# Designing a minibinder for a gibberellin 3-beta-dioxygenase 1-like protein

The target is a gibberellin 3-beta-dioxygenase 1-like protein from Pentapetalae.

Target sequence: MEEHMNSTDYLLRVMKYKGPQTSDPKIGLLTHTDQSIFTILYQNEVGGLEVLTKDEKWISYNPSPNSFVVMSGDSLHAWSNGRLHSPLHRVMMSGNETRYCVALFTIPKDGCIIKAPEELVDEEHPLLYKPFDFAELLNYRYSEKGLRDKNVLRAYCGV

Starting binder sequence: GKIYKDIVIMIRFNLKEILVQVVEVDEDDTLDEISSKIMEVFIRAILDPESLKESSKKAKKYLKN

Predicted starting complex, target first:
Amino acid sequence: MEEHMNSTDYLLRVMKYKGPQTSDPKIGLLTHTDQSIFTILYQNEVGGLEVLTKDEKWISYNPSPNSFVVMSGDSLHAWSNGRLHSPLHRVMMSGNETRYCVALFTIPKDGCIIKAPEELVDEEHPLLYKPFDFAELLNYRYSEKGLRDKNVLRAYCGV
Amino acid sequence: GKIYKDIVIMIRFNLKEILVQVVEVDEDDTLDEISSKIMEVFIRAILDPESLKESSKKAKKYLKN
Repeated sequence: MEEHMNSTDYLLRVMKYKGPQTSDPKIGLLTHTDQSIFTILYQNEVGGLEVLTKDEKWISYNPSPNSFVVMSGDSLHAWSNGRLHSPLHRVMMSGNETRYCVALFTIPKDGCIIKAPEELVDEEHPLLYKPFDFAELLNYRYSEKGLRDKNVLRAYCGV
Repeated sequence: GKIYKDIVIMIRFNLKEILVQVVEVDEDDTLDEISSKIMEVFIRAILDPESLKESSKKAKKYLKN
């Protein structure tokens, strides 16, 4: 735990989603998981963020001007040995208004190995992911094979 | 000004539902302090998810109108 917190970098991303000029929902950002440890999102009052539940139902986030949204990513999912899920999420746009979003990704520092603590591995929770280097995971993700994989983390380092 | 921001944490366990938590951020918090507050919620979620149920009910207003 302390090792994880002391081994963190941040990546800031600013995004703009134009309104599609129709009431019919259009995809603004395709369904995906984040590779981060966790992601902090801040947005204006134009909605569109949807998060998929385990029951395969989409839940819409209701924008609030005084709040941030945090979602766990693939790195935290692996570290927790599957106890925390990295939720699939997407952006769906409708209407004429533009959605502005700022994402702050927390990511492992270069050279940090992500592995589940021994306390989270037992006979009922067998190890799910081999220890991995975050930069090498990203290299795999952007390889020809990684770009086609639907579950990059399992493909790269699944046990 | 002196406006506190709420961090709405959407935590998905091996559960049907998403637990929602709210963390208050002070204007003086550094990025590392904010990250630590968020991480403490995730650790609590891993070790004792039952302790988060009541606060999650109060935070559900951040999902769907």

Every structure and outcome here is a computed prediction, not a laboratory measurement.

## The binder's central loop and first helix

Problem 1. With the starting binder as the reference, what does the loop substitution R12H do?

Solution. Predicted affinity rises, and this design becomes the reference. Arg12 lies against target Thr53, Lys54 and His85, forming a backbone hydrogen bond with the last. His12 instead rests on target Val51 and Pro87. A compact ring may suit these nonpolar neighbors better than a long, charged chain.

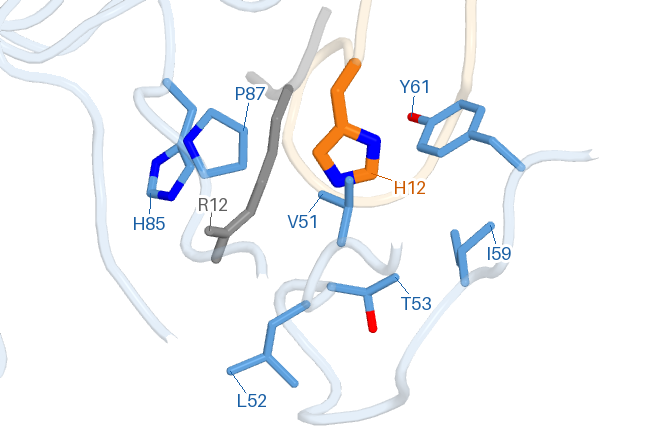
R12H near target Val51, Thr53, His85 and Pro87, with the old side chain gray, the new one orange and target residues blue. Here and below, any dashes link polar atoms that lie close in one sampled model; the description keeps to bonds found in a majority of the models.

Problem 2. How does I46Y, in the first helix, compare with the reference?

Solution. It scores below the reference and is dropped. Ile46 touches target Trp79, Ser80, Arg83 and Leu84. Tyrosine reaches target Leu120 but leaves Trp79 and Ser80, and binder Ile43 also loses Trp79. The rigid ring may be too bulky here.

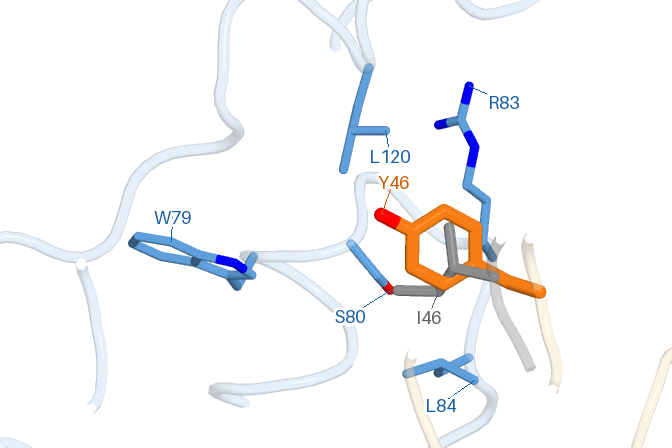
I46Y beside target Trp79, Ser80, Arg83, Leu84 and Leu120.

Problem 3. What follows from F42W, one helical turn earlier?

Solution. Predicted affinity falls sharply, so Phe42 stays. Phenylalanine nestles among target Phe38, Val70, Ser72, Leu76 and Leu84. Tryptophan loses Val70, while binder Met39 parts from target Met5. The larger indole probably fits this mostly hydrophobic patch poorly.

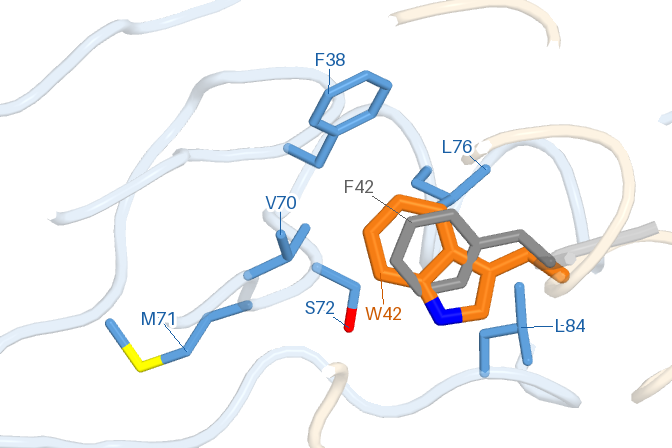
F42W among target Phe38, Val70, Ser72, Leu76 and Leu84.

Problem 4. How does the loop pair F13E + L15S fare?

Solution. The pair is computed to be favorable, and both substitutions enter the reference. Phe13 has no lasting target contact, whereas Glu13 grazes target Lys54 and Arg83, whose positive charges could complement it. Ser15 only brushes target Lys54, giving up Leu15's backbone bond there and its packing on Thr53, His85 and Pro87. Meanwhile, the binder's strand gains contacts with target Asn66 and Phe68. A more polar loop may let the binder settle differently, but neither substitution can be credited alone.

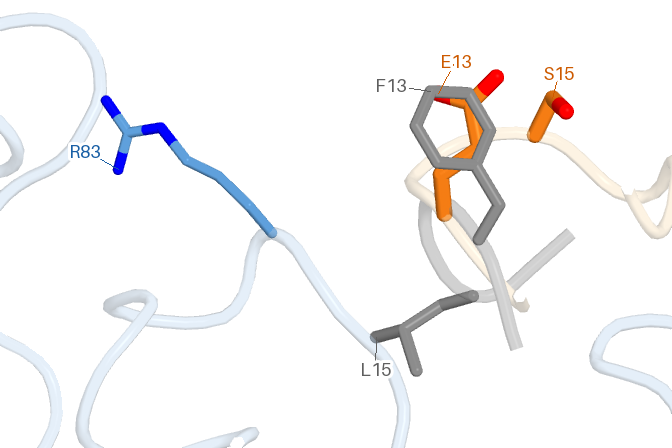
F13E + L15S near target Arg83, with the old binder laid onto the new pose.

## The binder's strand and the adjoining loop

Problem 5. What is the effect of I9L in the strand?

Solution. The substitution is computed to be unfavorable and is discarded. Both side chains touch target Val70, so the contacts do not explain the result. Isoleucine's greater preference for strands may matter.

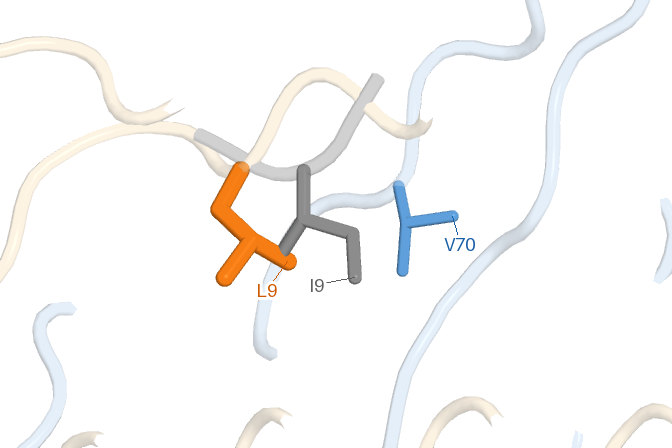
I9L next to target Val70.

Problem 6. What happens when H12R restores the original loop residue?

Solution. Predicted affinity falls, and His12 is retained. In the current reference, histidine packs against target His85 and Pro87 and makes a backbone hydrogen bond with His85. Arginine merely skims target Lys54, Arg83 and His85. Its positive charge may be unwelcome beside the lysine and arginine.

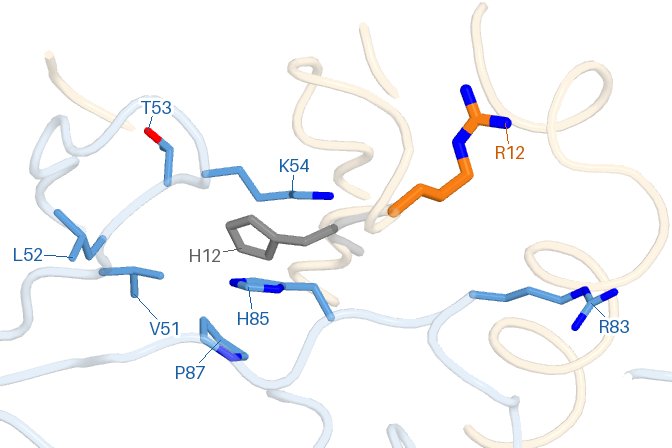
H12R near target Lys54, Arg83, His85 and Pro87.

Problem 7. How does H12Y compare at the same position?

Solution. Tyrosine scores below histidine and is set aside. It preserves the backbone bond to target His85 and the packing on His85 and Pro87, and adds Thr53. These contacts offer no explanation, though both arginine and tyrosine are larger than histidine, so size may count.

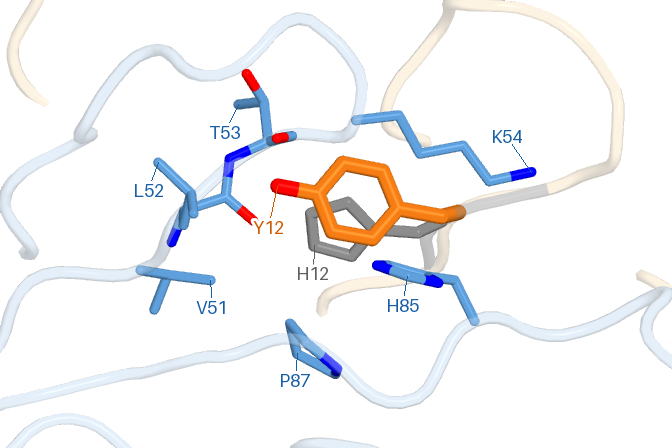
H12Y near target Thr53, His85 and Pro87.

## The binder's first helix and C-terminal tail

Problem 8. What does A45F do in the first helix?

Solution. Predicted affinity is essentially unchanged, and Ala45 stays. Alanine hardly reaches target Leu84, while phenylalanine packs against it. Binder His12, however, loses its backbone bond to target His85, which may offset the added hydrophobic contact.

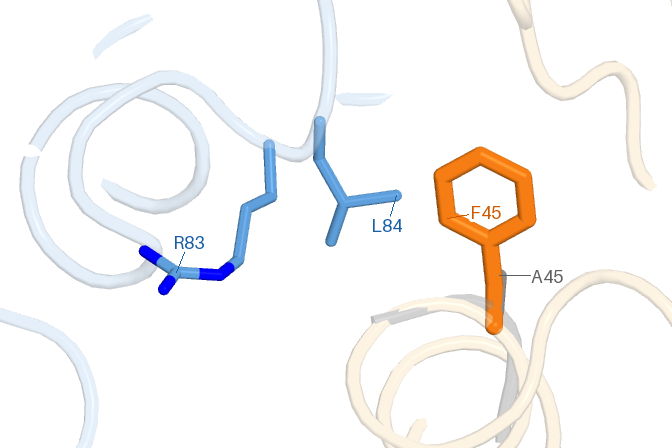
A45F beside target Arg83 and Leu84.

Problem 9. How does I46Y + N65H, pairing a helix position with the last residue, fare?

Solution. It scores far below the reference, and neither substitution is kept. Tyr46 hydrogen-bonds to target Arg83 and still touches Leu120, but abandons Trp79, Ser80 and Leu84. His65 loses Asn65's contact with target Asn62, and binder His12 loses its backbone bond to target His85. Step 2 makes tyrosine a suspect, although the reference has since changed and the tail may contribute.

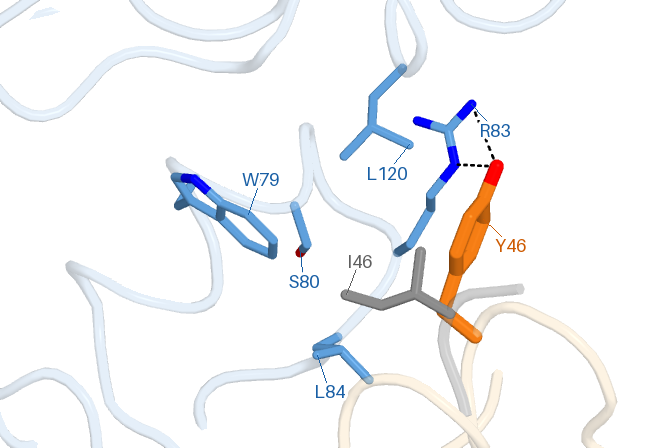
I46Y with target Trp79, Ser80, Arg83, Leu84 and Leu120.

Problem 10. What is the outcome of the helix substitution F42L?

Solution. It is computed to be unfavorable, so the reference stands. Leucine keeps target Phe38, Leu76 and Leu84 but does not reach Val70 or Ser72, and binder Met39 loses target Leu76. In this reference, the phenyl ring seems to fit the patch better.

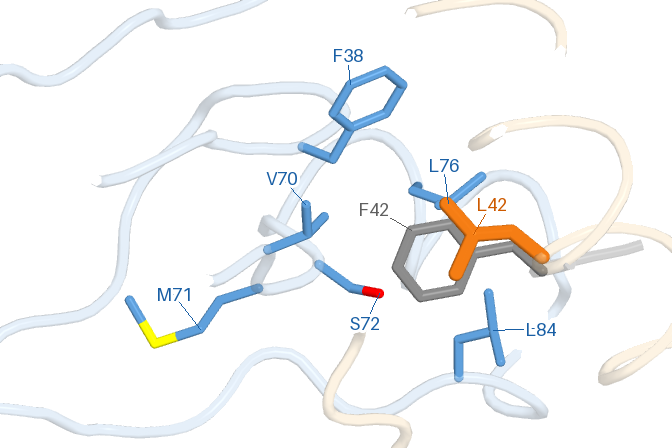
F42L among target Phe38, Val70, Ser72, Leu76 and Leu84.

Problem 11. What about I11V + F42I, in the loop and the helix?

Solution. Predicted affinity falls steeply, and the pair is dropped. Of Phe42's target partners, Ile42 retains only Phe38 and Leu76. Ile11 grazes target Leu84, whereas Val11 packs on His85, a residue that binder His12 now leaves. Binder Glu13 gains contacts with target Arg83, and binder Lys16 forms a salt bridge with target Asp55, evidently without compensating. Either the helix or the rearranged loop could be responsible.

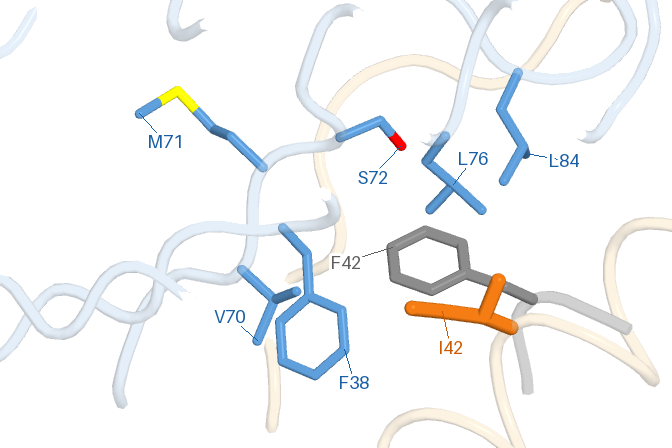
F42I among target Phe38, Val70, Ser72, Leu76 and Leu84.

Problem 12. How does I43M + L63K, in the helix and the tail, compare?

Solution. The design scores below the reference and is not carried forward. Met43 touches target Met1 and Trp79, just as Ile43 does. Leu63 rests on target Ile59, which Lys63 scarcely meets. Replacing that hydrophobic partner with a charged one is a plausible cost, but it is not isolated, and the binder's loop contacts also shift.

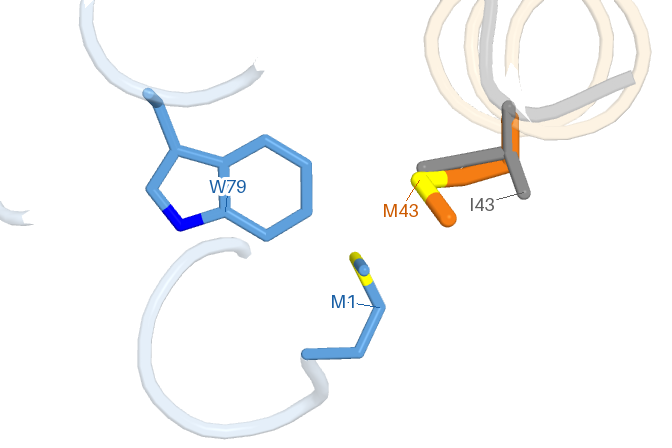
I43M beside target Met1 and Trp79.

Problem 13. What results from I7L + I46K, in the strand and the helix?

Solution. The pair scores about level with the reference, which stays in place. Leu7 keeps Ile7's contacts with target Phe68 and Val70. Lys46 holds only target Arg83, giving up Trp79, Ser80, Leu84 and Leu120. Binder Ile18, Lys61 and Tyr62 gain contacts that may compensate, or position 46 may need less packing than isoleucine supplies.

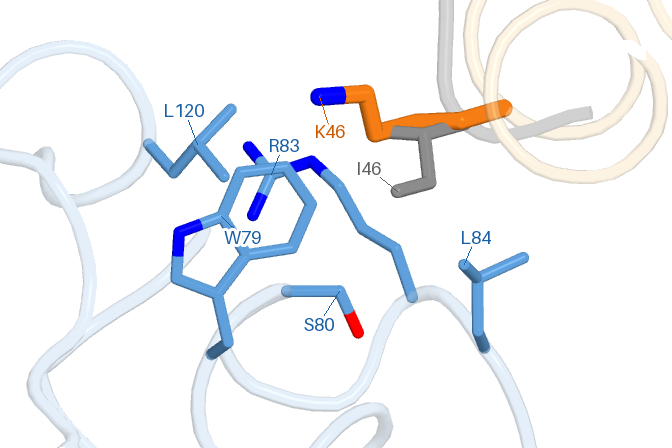
I46K with target Trp79, Ser80, Arg83, Leu84 and Leu120.

## The binder's N-terminal strand and helix face

Problem 14. What does D6F do in the strand?

Solution. Predicted affinity rises sharply, and this design becomes the reference. Asp6 touches target Ser67 and forms backbone hydrogen bonds with Asn66 and Phe68. Phe6 instead packs against target Ile40, Phe68 and Val70, a hydrophobic surface well suited to an aromatic ring. The strand appears to slide by one residue: binder Lys5 takes over Asp6's backbone bonds, and Ile7 and Ile9 also pair with the target's backbone. Binder Lys2 and Tyr4 now reach target Asn66. The gain probably reflects both the ring's packing and the new alignment.

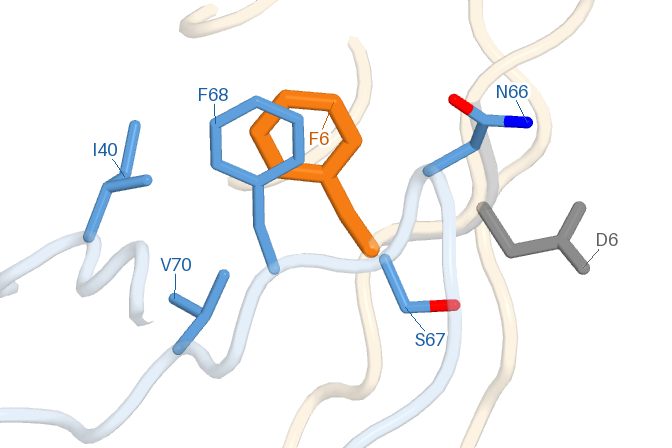
D6F near target Ile40, Asn66, Ser67, Phe68 and Val70.

Problem 15. How does the neighboring strand substitution K5L fare?

Solution. It is computed to be roughly neutral, and Lys5 remains. Leucine keeps the backbone bonds to target Asn66 and Phe68 and adds contact with Ser67, while binder Ile9 loses target Val51. This position seems to work mainly through its backbone, which either residue supplies.

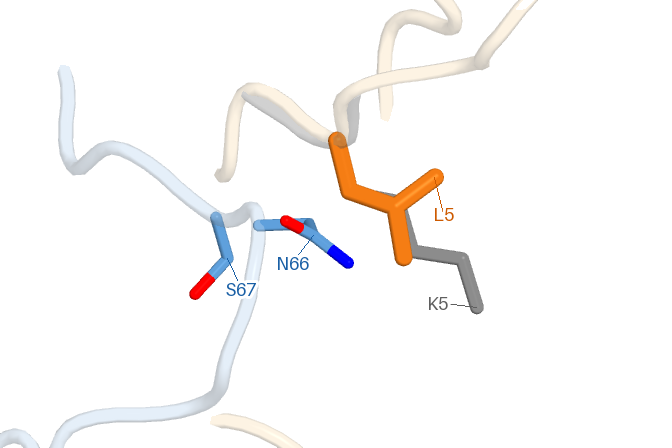
K5L beside target Asn66 and Ser67.

Problem 16. What is the effect of F42V in the helix?

Solution. Predicted affinity holds about steady, and Phe42 is kept. Valine touches only target Leu76, losing Phe38, Val70, Ser72 and Leu84, so the contacts do not account for the tie. Lost packing alone therefore cannot explain the outcomes at position 42. This reference may depend less on the ring now that Phe6 anchors the strand, but that is untested.

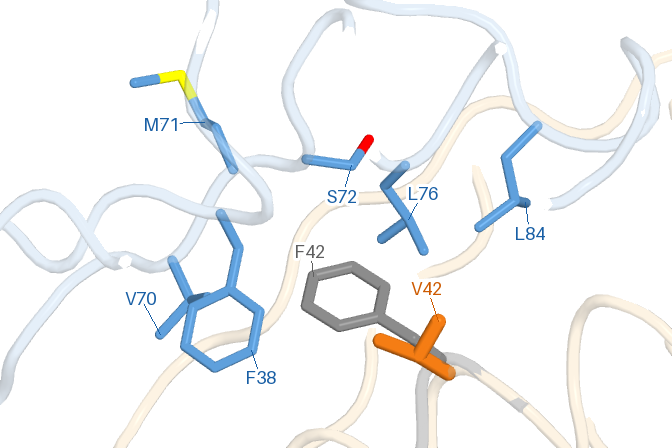
F42V among target Phe38, Val70, Ser72, Leu76 and Leu84.

Problem 17. How does the helix pair I46L + L47D compare?

Solution. It scores about even with the reference and is not adopted. Leu46 keeps target Trp79, Arg83, Leu84 and Leu120 but loses Leu76 and Ser80. Leu47 only grazes target Leu120, and Asp47 makes no lasting contact. A similar side chain at 46 and a charge at the interface's edge appear to be tolerated together.

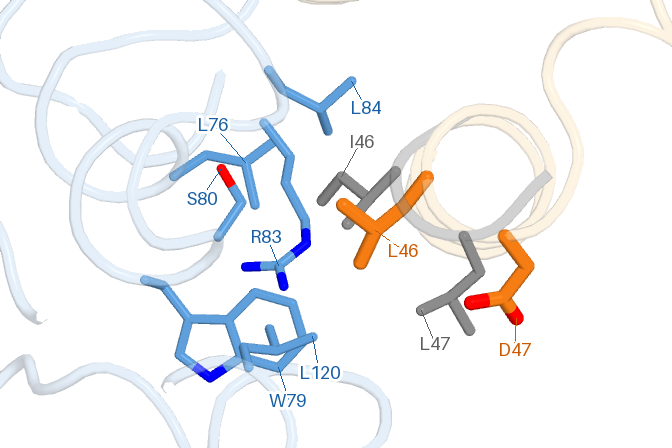
I46L + L47D near target Leu76, Trp79, Ser80, Arg83, Leu84 and Leu120.

## The whole interface

The best design comes from step 14 and carries D6F + R12H + F13E + L15S. It scores far above the starting binder, with a confidently predicted interface.

Final binder sequence: GKIYKFIVIMIHENSKEILVQVVEVDEDDTLDEISSKIMEVFIRAILDPESLKESSKKAKKYLKN

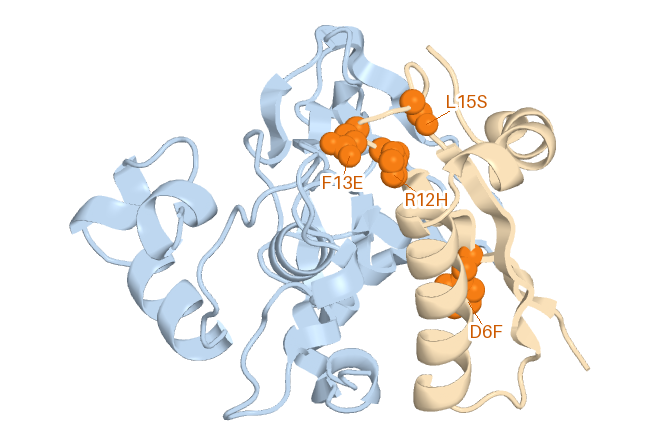
The final complex, with the target pale blue, the binder pale orange and side chains that differ from the start as orange spheres.

The predictions favor a binder strand whose positions 5, 7 and 9 pair with the backbone of target Asn66, Phe68 and Val70, with phenylalanine in place of aspartate at 6 to cover target Ile40, Phe68 and Val70. Position 5 accepts lysine or leucine. Before the strand shifts, isoleucine is preferred to leucine at 9.

In the binder's loop, they favor histidine over arginine or tyrosine at 12, also judged before the shift, and the polar pair Glu13 and Ser15. In the final model this loop hydrogen-bonds to target Lys54, Arg83, His85 and His125.

On the helix, the modelled interface uses hydrophobic binder residues 38, 39, 42, 43 and 46 to cover the surface around target Phe38, Leu76, Trp79 and Leu84. Phenylalanine is the best-supported choice at 42, although valine ties with it once Phe6 is present. Isoleucine suits 46, with leucine and lysine tolerated in paired substitutions. In the tail, Leu63 on target Ile59 is tentatively favored. The predictions argue against tryptophan at 42 and tyrosine at 46, and, in the earlier reference, against leucine at 42 and the pair I11V + F42I.